Notes on a minibinder for a PTS EIIA type-2 domain

A histidine on a strand of the target marked this site, with a glycine-containing loop beside it and a helix carrying leucines and arginines nearby. The target was a PTS EIIA type-2 domain-containing protein from Alphaproteobacteria, and the sequence used may be just one domain of it. All structures, and every verdict on whether binding rose, fell or held, came from computation rather than measurement.

Target sequence: MNINDMLSDDAFLVNFKGTSKKQVLEELSKLAESKIGINSRSLLENLTKREKLGSTAVGNGIAIPHANVTNIDKPYVFVSTLVNGLDFNSSDDIPVDIIFLLIAPDNKGSEHLQALALISRLLRNKELTTKLRGCKSKESALAVISQSIREEAA

Starting binder, 94 residues: SEAFEEFVEIIKNMESFKNEFPGIVELAKELKEADDVEEFIKYFSKILSEIKKREKELEAEGLLSDSTENDAQFIEFVLRQRIIQLKIEKAEKN

Modelled complex:
């Protein structure tokens, strides 16, 4: 399983100015609809429902909201960096300013968690998250993430 | 078991975590014997609880490094998500 295959250069909301968790999840859901054709309202409902079962905030200003969807054949990742930190009920009380939305096929449950674990492992790298916070374009964000993936694989 | 191999994969590159949380490796061996969703939930929850306990012990002794805390944070997150997924999976089978 390879994070590069889940991520594209059009899968980014860099320096998003939203003011609520719902607002950023809604915009990421719309981006997912535009890129892979899934229903954005249904995705937002699933993400909201999942958040109620337990926060998807990892800590250190990072959240990995995730949901299963129908009619896709592999996991997809959509990324946002935020101008202002948002409350995601993080256990460390640090507002979230980096979001990796994970969307996975609904018929492959273990694949979902493997993708989540890979993303979580990547994002424990503080050099990566510092660089990502400094990115001003989707191209630079993709380059930073891609370089970090290559370094971890080495 | 499947659960044991999954946990090993999650922590495979976390040498600092493995060194500071040796009791977790021993608890993980119980996952080898797990063979249903209820046991997976039970043992993953036990591992999560022990990580939190050990983290507090290290903090109280002034021995919790930023690197170790960061590793513990991500493992706790992944285990929470796995436990929730297993509970959903169990409810769907009923």
């Amino acid at each position: 399983m390879n994070i590069n295959d889940m991520l594209s250069d059009d899968a980014f909301l860099v320096n998003f100015k939203g003011t609520s968790k719902k607002q950023v999840l809604e915009e990421l859901s719309k981006l997912a609809e535009s890129k892979i054709g899934i229903n954005s309202r249904s995705l937002l409902e699933n993400l909201t429902k999942r958040e109620k079962l337990g926060s998807t905030a990892v800590g250190n200003g990072i959240a990995i909201p995730h949901a299963n969807v129908t009619n896709i054949d592999k996991p997809y990742v959509f990324v946002s960096t935020l101008v202002n930190g948002l409350d995601f009920n993080s256990s460390d009380d640090i507002p979230v300013d980096i979001i990796f939305l994970l969307i996975a096929p609904d018929n492959k449950g273990s694949e979902h968690l493997q993708a989540l674990a890979l993303i979580s492992r990547l994002l424990r790298n503080k050099e990566l998250t510092t660089k990502l916070r400094g990115c001003k374009s989707k191209e630079s964000a993709l380059a930073v993430i891609s370089q970090s993936i290559r370094e971890e694989a080495a | 078991s499947e659960a044991f191999e999954e946990f090993v994969e999650i922590i495979k590159n976390m040498e600092s975590f493995k060194n500071e949380f040796p009791g977790i490796v021993e608890l993980a061996k119980e996952l080898k014997e797990a063979d249903d969703v209820e046991e997976f939930i039970k043992y993953f929850s036990k591992i999560l609880s022990e990580i939190k306990k050990r983290e507090k012990e290290l903090e109280a002794e002034g021995l919790l490094s930023d690197s170790t805390e960061n590793d513990a944070q991500f493992i706790e997150f992944v285990l929470r998500q796995r436990i929730i997924q297993l509970k959903i999976e169990k409810a769907e089978k009923n």

The histidine was target H66, the loop ran from G54 to N60, and the helical face stretched from S110 to K126. The binder initially met them mostly through its helix 5. Binder F74 and F77 lay against largely nonpolar patches, Q81 touched H66, D71 formed a salt bridge with target R124, and I84 and I88 reached target L53. Each trial began from the working design, meaning the best design up to that point, and was compared with it.

Trial 1. The binder swaps I10->V/I84->K were predicted to be damaging. I10, on helix 1, had only grazed target A117 and R121, whereas I84, on helix 5, had rested against target R50 and L53. The variant could not be placed reliably on the target, so its contacts were unknown. A lysine might have been repelled by R50 and covered L53 poorly, but its effect could not be separated from that of the valine. Neither swap was kept.

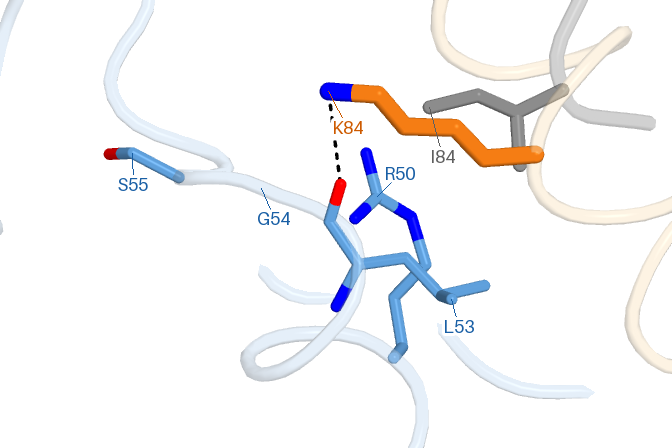
Binder swap I84->K beside target R50, L53, G54 and S55, with the old side chain in gray, the new one in orange and target residues in blue. Only one of the repeated predictions is pictured each time, with dashes for its possible hydrogen bonds; a bond that most other predictions lack is treated as absent in the text.

Trial 2. A3->I was predicted to be tolerated, leaving computed binding about the same. Neither side chain at this helix 1 position made lasting contact with the target, which probably explained the indifference, although binder I10 now leaned on target A117. The starting binder remained the working design.

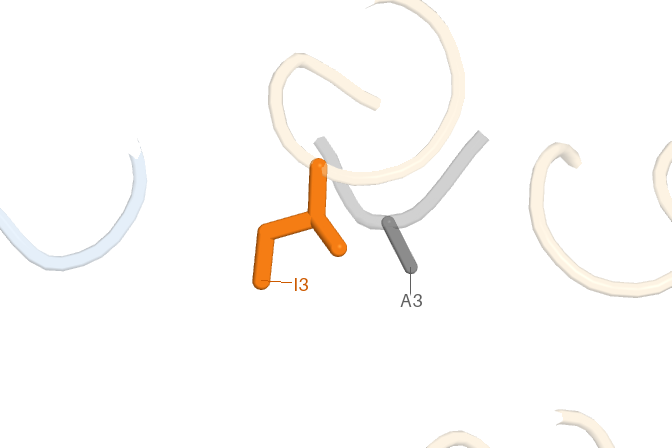
Binder swap A3->I, with the old binder overlaid on the new pose and no target residue near enough to be drawn.

Trial 3. With R82->E, predicted affinity increased. The arginine on helix 5 had lain against target L113, and the glutamate preserved that contact while adding a hydrogen bond to target H112. Helix 1 also engaged, with binder A3 meeting target S110 and binder E6 touching and hydrogen bonding to target Q114. A carboxylate can accept a hydrogen bond from histidine, and it plausibly suited this arginine-bearing face better than another positive charge. E82 entered the working design.

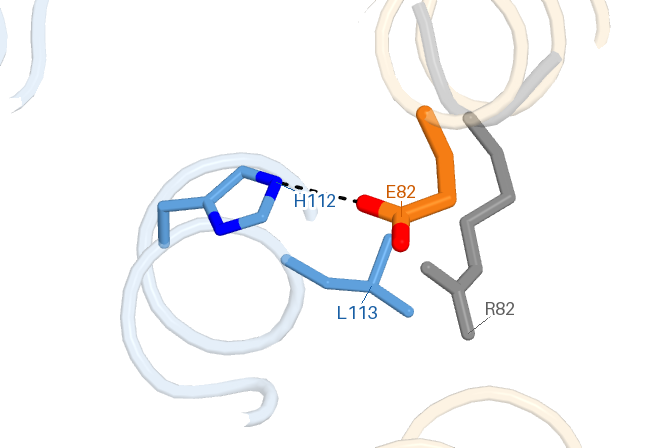
Binder swap R82->E with target H112 and L113.

Trial 4. E82->V was computed to be unfavorable. Valine could not form the hydrogen bond to target H112 and only brushed L113. Binder A3, F7 and M14 lost their contacts with target S110, L113 and R124, respectively, while binder E2 gained S110 and F74 gained R121. Together with the previous trial, this suggested that removing the positive charge was not the whole benefit, and that glutamate's reach and hydrogen bonding mattered. The glutamate stayed.

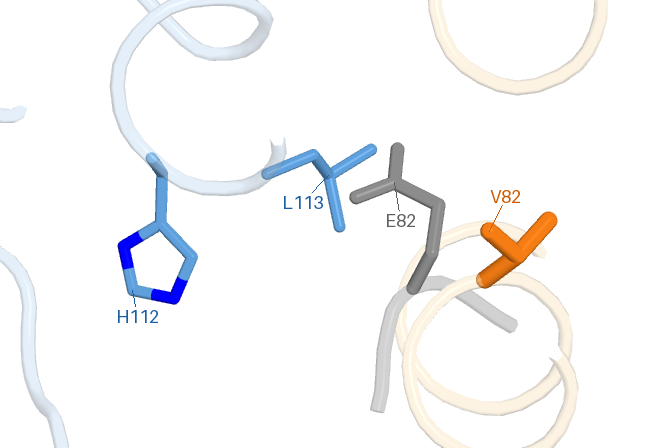
Binder swap E82->V next to target H112 and L113.

Trial 5. F7->Y/Q81->E was strongly disfavored by the calculation. F7, on helix 1, had contacted target L113 and A117. Q81, on helix 5, had hydrogen bonded to target R50 while lying against H66 and L116. No dependable binding arrangement emerged for the variant. Glutamate might seem a natural partner for R50, but burying a charge beside L116 could have been costly, as could putting a tyrosine hydroxyl into a nonpolar patch. Either or both might have been responsible, and both were discarded.

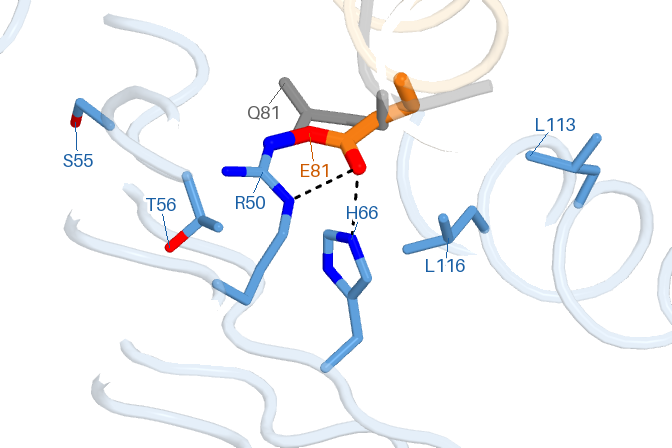
Binder swap Q81->E among target R50, S55, T56, H66, L113 and L116.

Trial 6. Predicted affinity decreased with N70->T/Q85->G, both on helix 5. N70 had hydrogen bonded to target N60 and the backbone of R124, whereas threonine simply rested against R124. Q85 had touched target H112, and glycine gave up that contact. Binder R80 and Q81 gained hydrogen bonds to the target's A57 backbone and H66, respectively, but binder A3, F7 and V78 lost contacts along the target helix. Glycine also tends to destabilize helices, which may have contributed. The working design was unchanged.

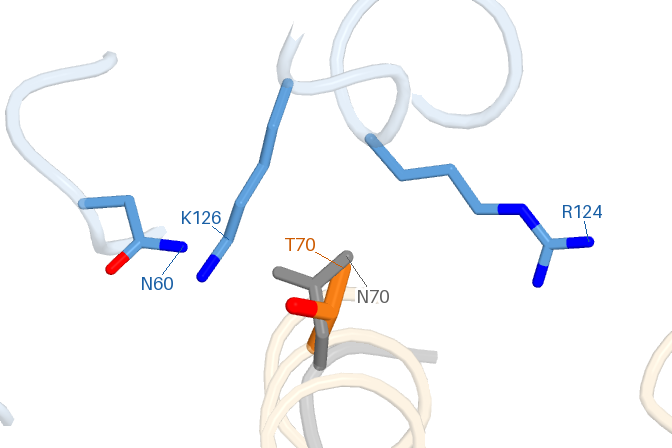
Binder swap N70->T near target N60, R124 and K126.

Trial 7. N70->L alone was predicted to be tolerated, with no clear gain or loss. Like threonine, leucine exchanged the hydrogen bonds to target N60 and R124 for side-chain contact with R124. Those bonds therefore appeared replaceable. This cast some suspicion on the glycine in trial 6, although threonine, which is less suited to helices than leucine, was not cleared. N70 was retained.

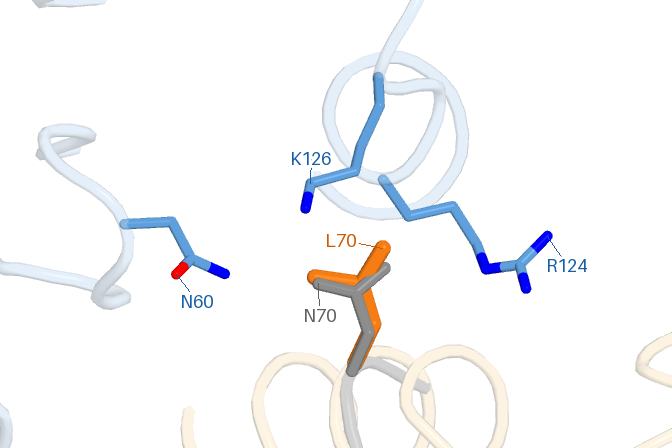
Binder swap N70->L with target N60, R124 and K126.

Trial 8. I84->W was computed to be unfavorable. Tryptophan contacted target R50 and L53 just as isoleucine had, but binder F77 lost target A57 and binder I88 lost L53. The bulky ring may have propped helix 5 away from the surface, suggesting that size mattered here as well as nonpolar character. The swap was dropped.

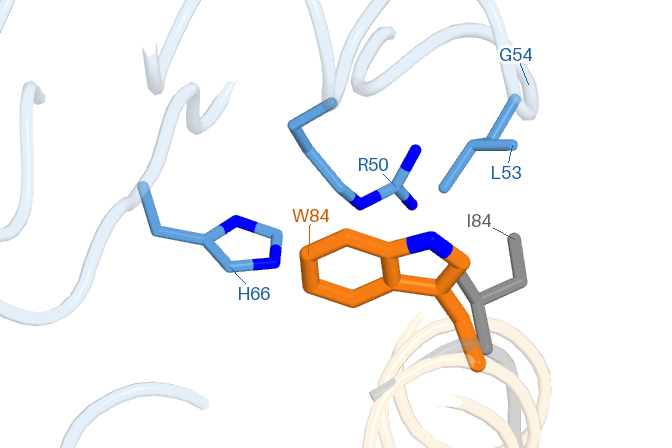
Binder swap I84->W beside target R50, L53, G54 and H66.

Trial 9. F44->Y/I84->Q was predicted to be severely damaging. F44, on helix 4, had made only glancing contact with target L113, while I84 had covered target R50 and L53. The calculation found no convincing placement for this variant. Glutamine may have been too polar for L53, in keeping with the lysine result, but tyrosine could also have disturbed the binder's own core. Neither was carried forward.

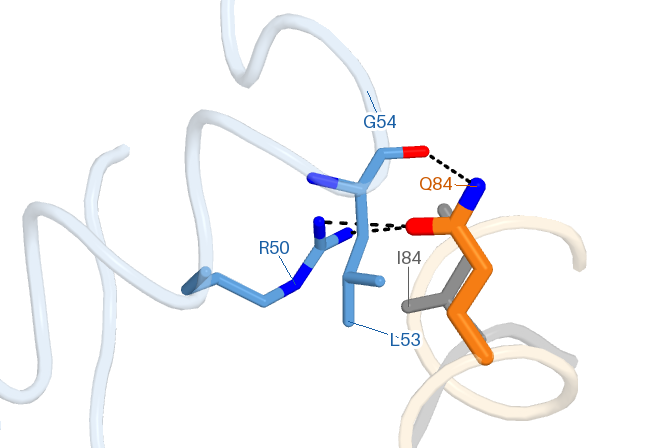
Binder swap I84->Q facing target R50, L53 and G54.

Trial 10. Q73->M was favored by the calculation. The glutamine on helix 5 had hydrogen bonded to target N60, whereas methionine stretched along V58, G59 and N60. A flexible nonpolar chain fitted over this loop, and the wider contact was presumably worth more than a hydrogen bond that water could also supply. M73 joined the working design.

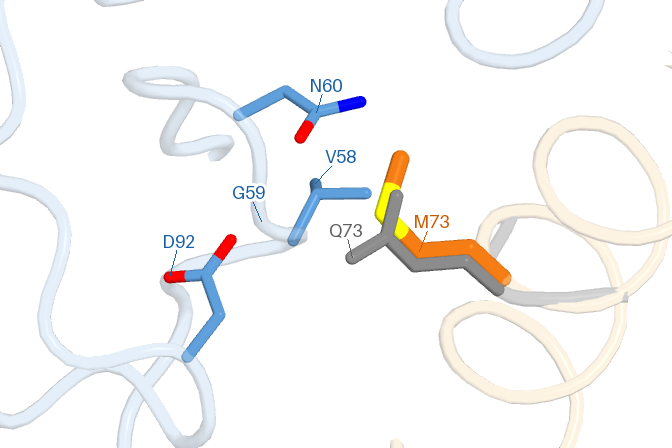
Binder swap Q73->M by target V58, G59, N60 and D92.

Trial 11. A3->I/V78->L was predicted to be advantageous. Position 3 touched target S110 both before and after. On helix 5, V78 had scarcely reached target L113, L116, A117 and S120, while the longer leucine settled against L113, L116 and A117. Binder E2 gained target S110, and binder E6 and I10 gained L113, though F7 lost L113 and Q85 lost H112. Because A3->I had been neutral alone, better filling by leucine was the likelier cause, with the caveat that trial 2 used an earlier design. Both swaps were kept.

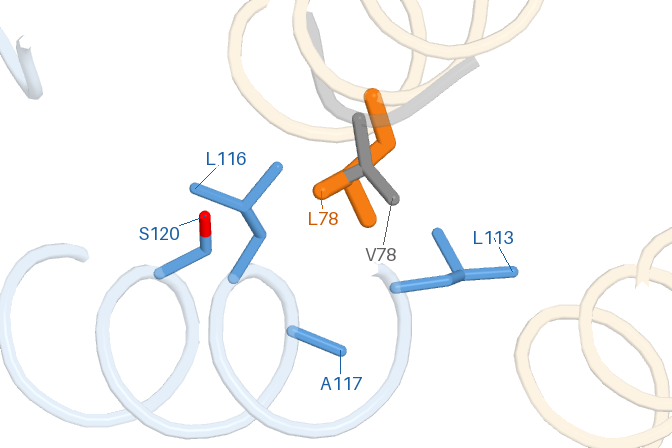
Binder swap V78->L against target L113, L116, A117 and S120.

Trial 12. With E2->Y/L78->F, predicted affinity decreased. Tyrosine, on helix 1, touched target S110 as glutamate had. Phenylalanine retained only L113 from leucine's contacts with target L113, L116 and A117, and binder I10 lost L113. The patch seemed to fit leucine better than either a short valine or a rigid ring, although the tyrosine could have shared the blame. The working design kept E2 and L78.

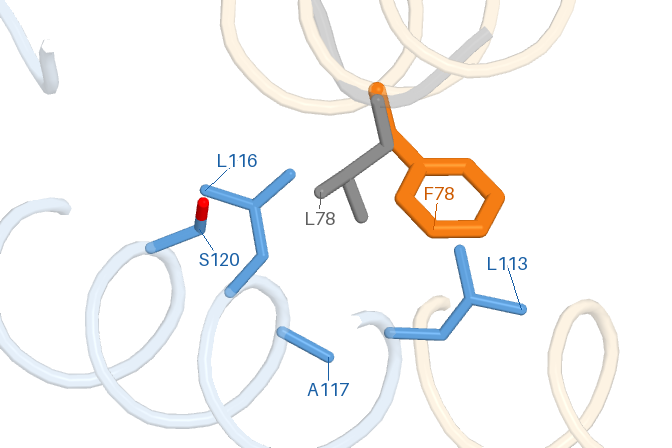
Binder swap L78->F with target L113, L116, A117 and S120.

Trial 13. E6->I/N13->P was computed to be favorable. E6, on helix 1, had touched target S110, L113 and Q114, and isoleucine kept the latter pair with a side chain better matched to leucine. In the following loop, N13 had lacked a consistent target partner, whereas proline rested against target R121 and may have stiffened the loop. Binder L78 gained target S120, while binder E2 lost S110 and F77 lost L116. The benefit could not be assigned to either swap alone, and both were adopted.

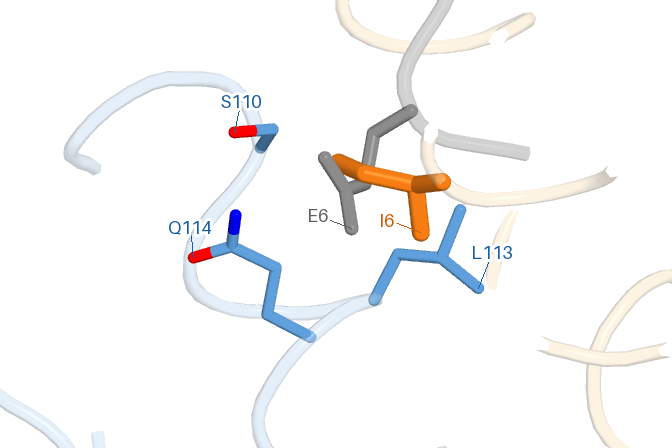
Binder swap E6->I near target S110, L113 and Q114.

Trial 14. Predicted affinity decreased sharply with M73->Y/F74->Q, both on helix 5. Tyrosine touched target V58 and hydrogen bonded to its backbone and to target S91, but gave up methionine's contacts with G59 and N60. F74 had nestled among target V58, S120, L123 and R124. Glutamine instead hydrogen bonded to S120 and touched R121 and R124, abandoning V58 and L123. Binder M14 and N70 also lost their links to target R124, and L78 lost S120. The new hydrogen bonds apparently did not repay the lost nonpolar burial, though neither swap was tested alone. Both were rejected.

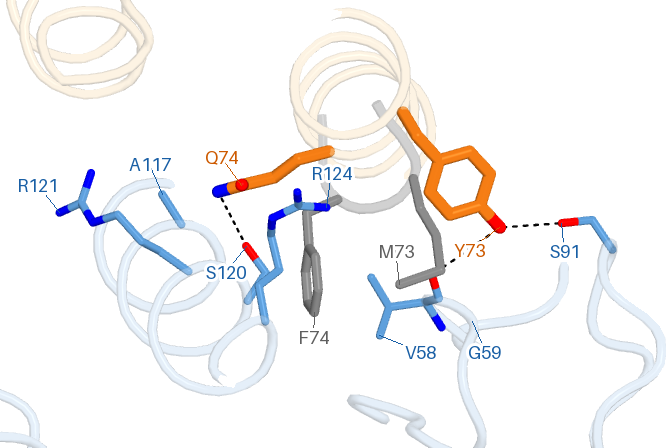
Binder swaps M73->Y/F74->Q among target V58, G59, S91, A117, S120, R121 and R124.

Trial 15. I10->F/E76->K was predicted to be tolerated, with binding essentially level. I10 had contacted target L113 and A117, and phenylalanine shifted to A117, S120, R121 and R124. Position 76, on helix 5, made no persistent target contact with either charge. Binder I3 and F7 gained target L113 and F77 regained L116, while L78 lost S120. The contacts did not explain why this broader coverage brought no predicted benefit. The working design stood.

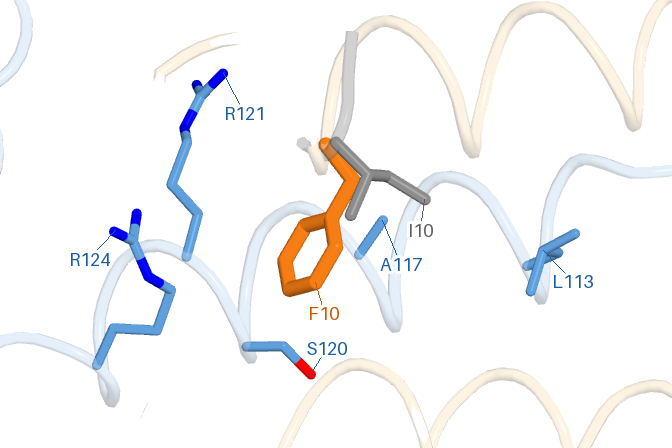
Binder swap I10->F with target L113, A117, S120, R121 and R124.

The best design overall was the one from trial 13, carrying A3->I/E6->I/N13->P/Q73->M/V78->L/R82->E. Its predicted binding was far better than that of the starting binder, and its interface was modelled with confidence.

Final binder: SEIFEIFVEIIKPMESFKNEFPGIVELAKELKEADDVEEFIKYFSKILSEIKKREKELEAEGLLSDSTENDAMFIEFLLRQEIIQLKIEKAEKN

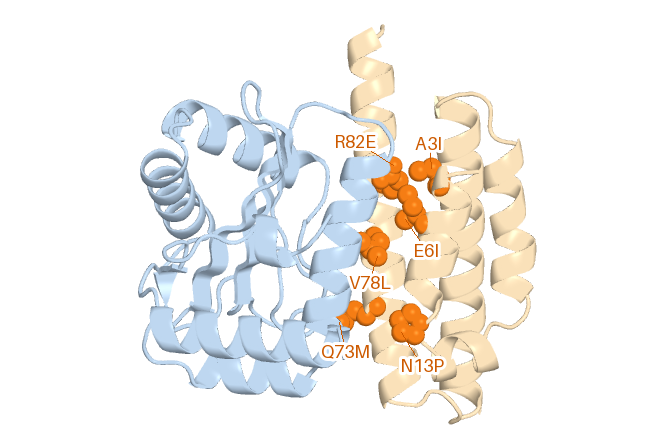
The whole final complex, with the target in pale blue, the binder in pale orange and side chains that differ from the start as orange spheres.

For this target, the predictions favored a well-fitted nonpolar face on binder helix 5. It comprised flexible M73 along target V58 to N60, aromatic F74 by V58 and L123, leucine at 78 against L116 and A117, and compact I84 by R50 and L53. Binder F77, over target T56 to V58 and I64, and binder I88, on L53, completed that face but were never varied. Binder I3, I6, I10, P13 and M14 added a second strip along the target helix, though their individual contributions were not established.

The favored polar residues had specific partners. Binder E82 accepted a hydrogen bond from target H112, and neutral Q81 bonded to R50 and the S55 backbone beside H66. The untested binder D71 and R80 held target R124 and the A57 backbone, respectively, while position 70 accepted either asparagine or leucine. The clearest things to avoid, on these predictions, were arginine or valine in place of E82 and tryptophan at 84. Paired swaps also argued, less directly, against polar side chains at 74 or 84, an aromatic ring at 73 or 78, tyrosine at 7 or 44, a negative charge at 81 and glycine at 85.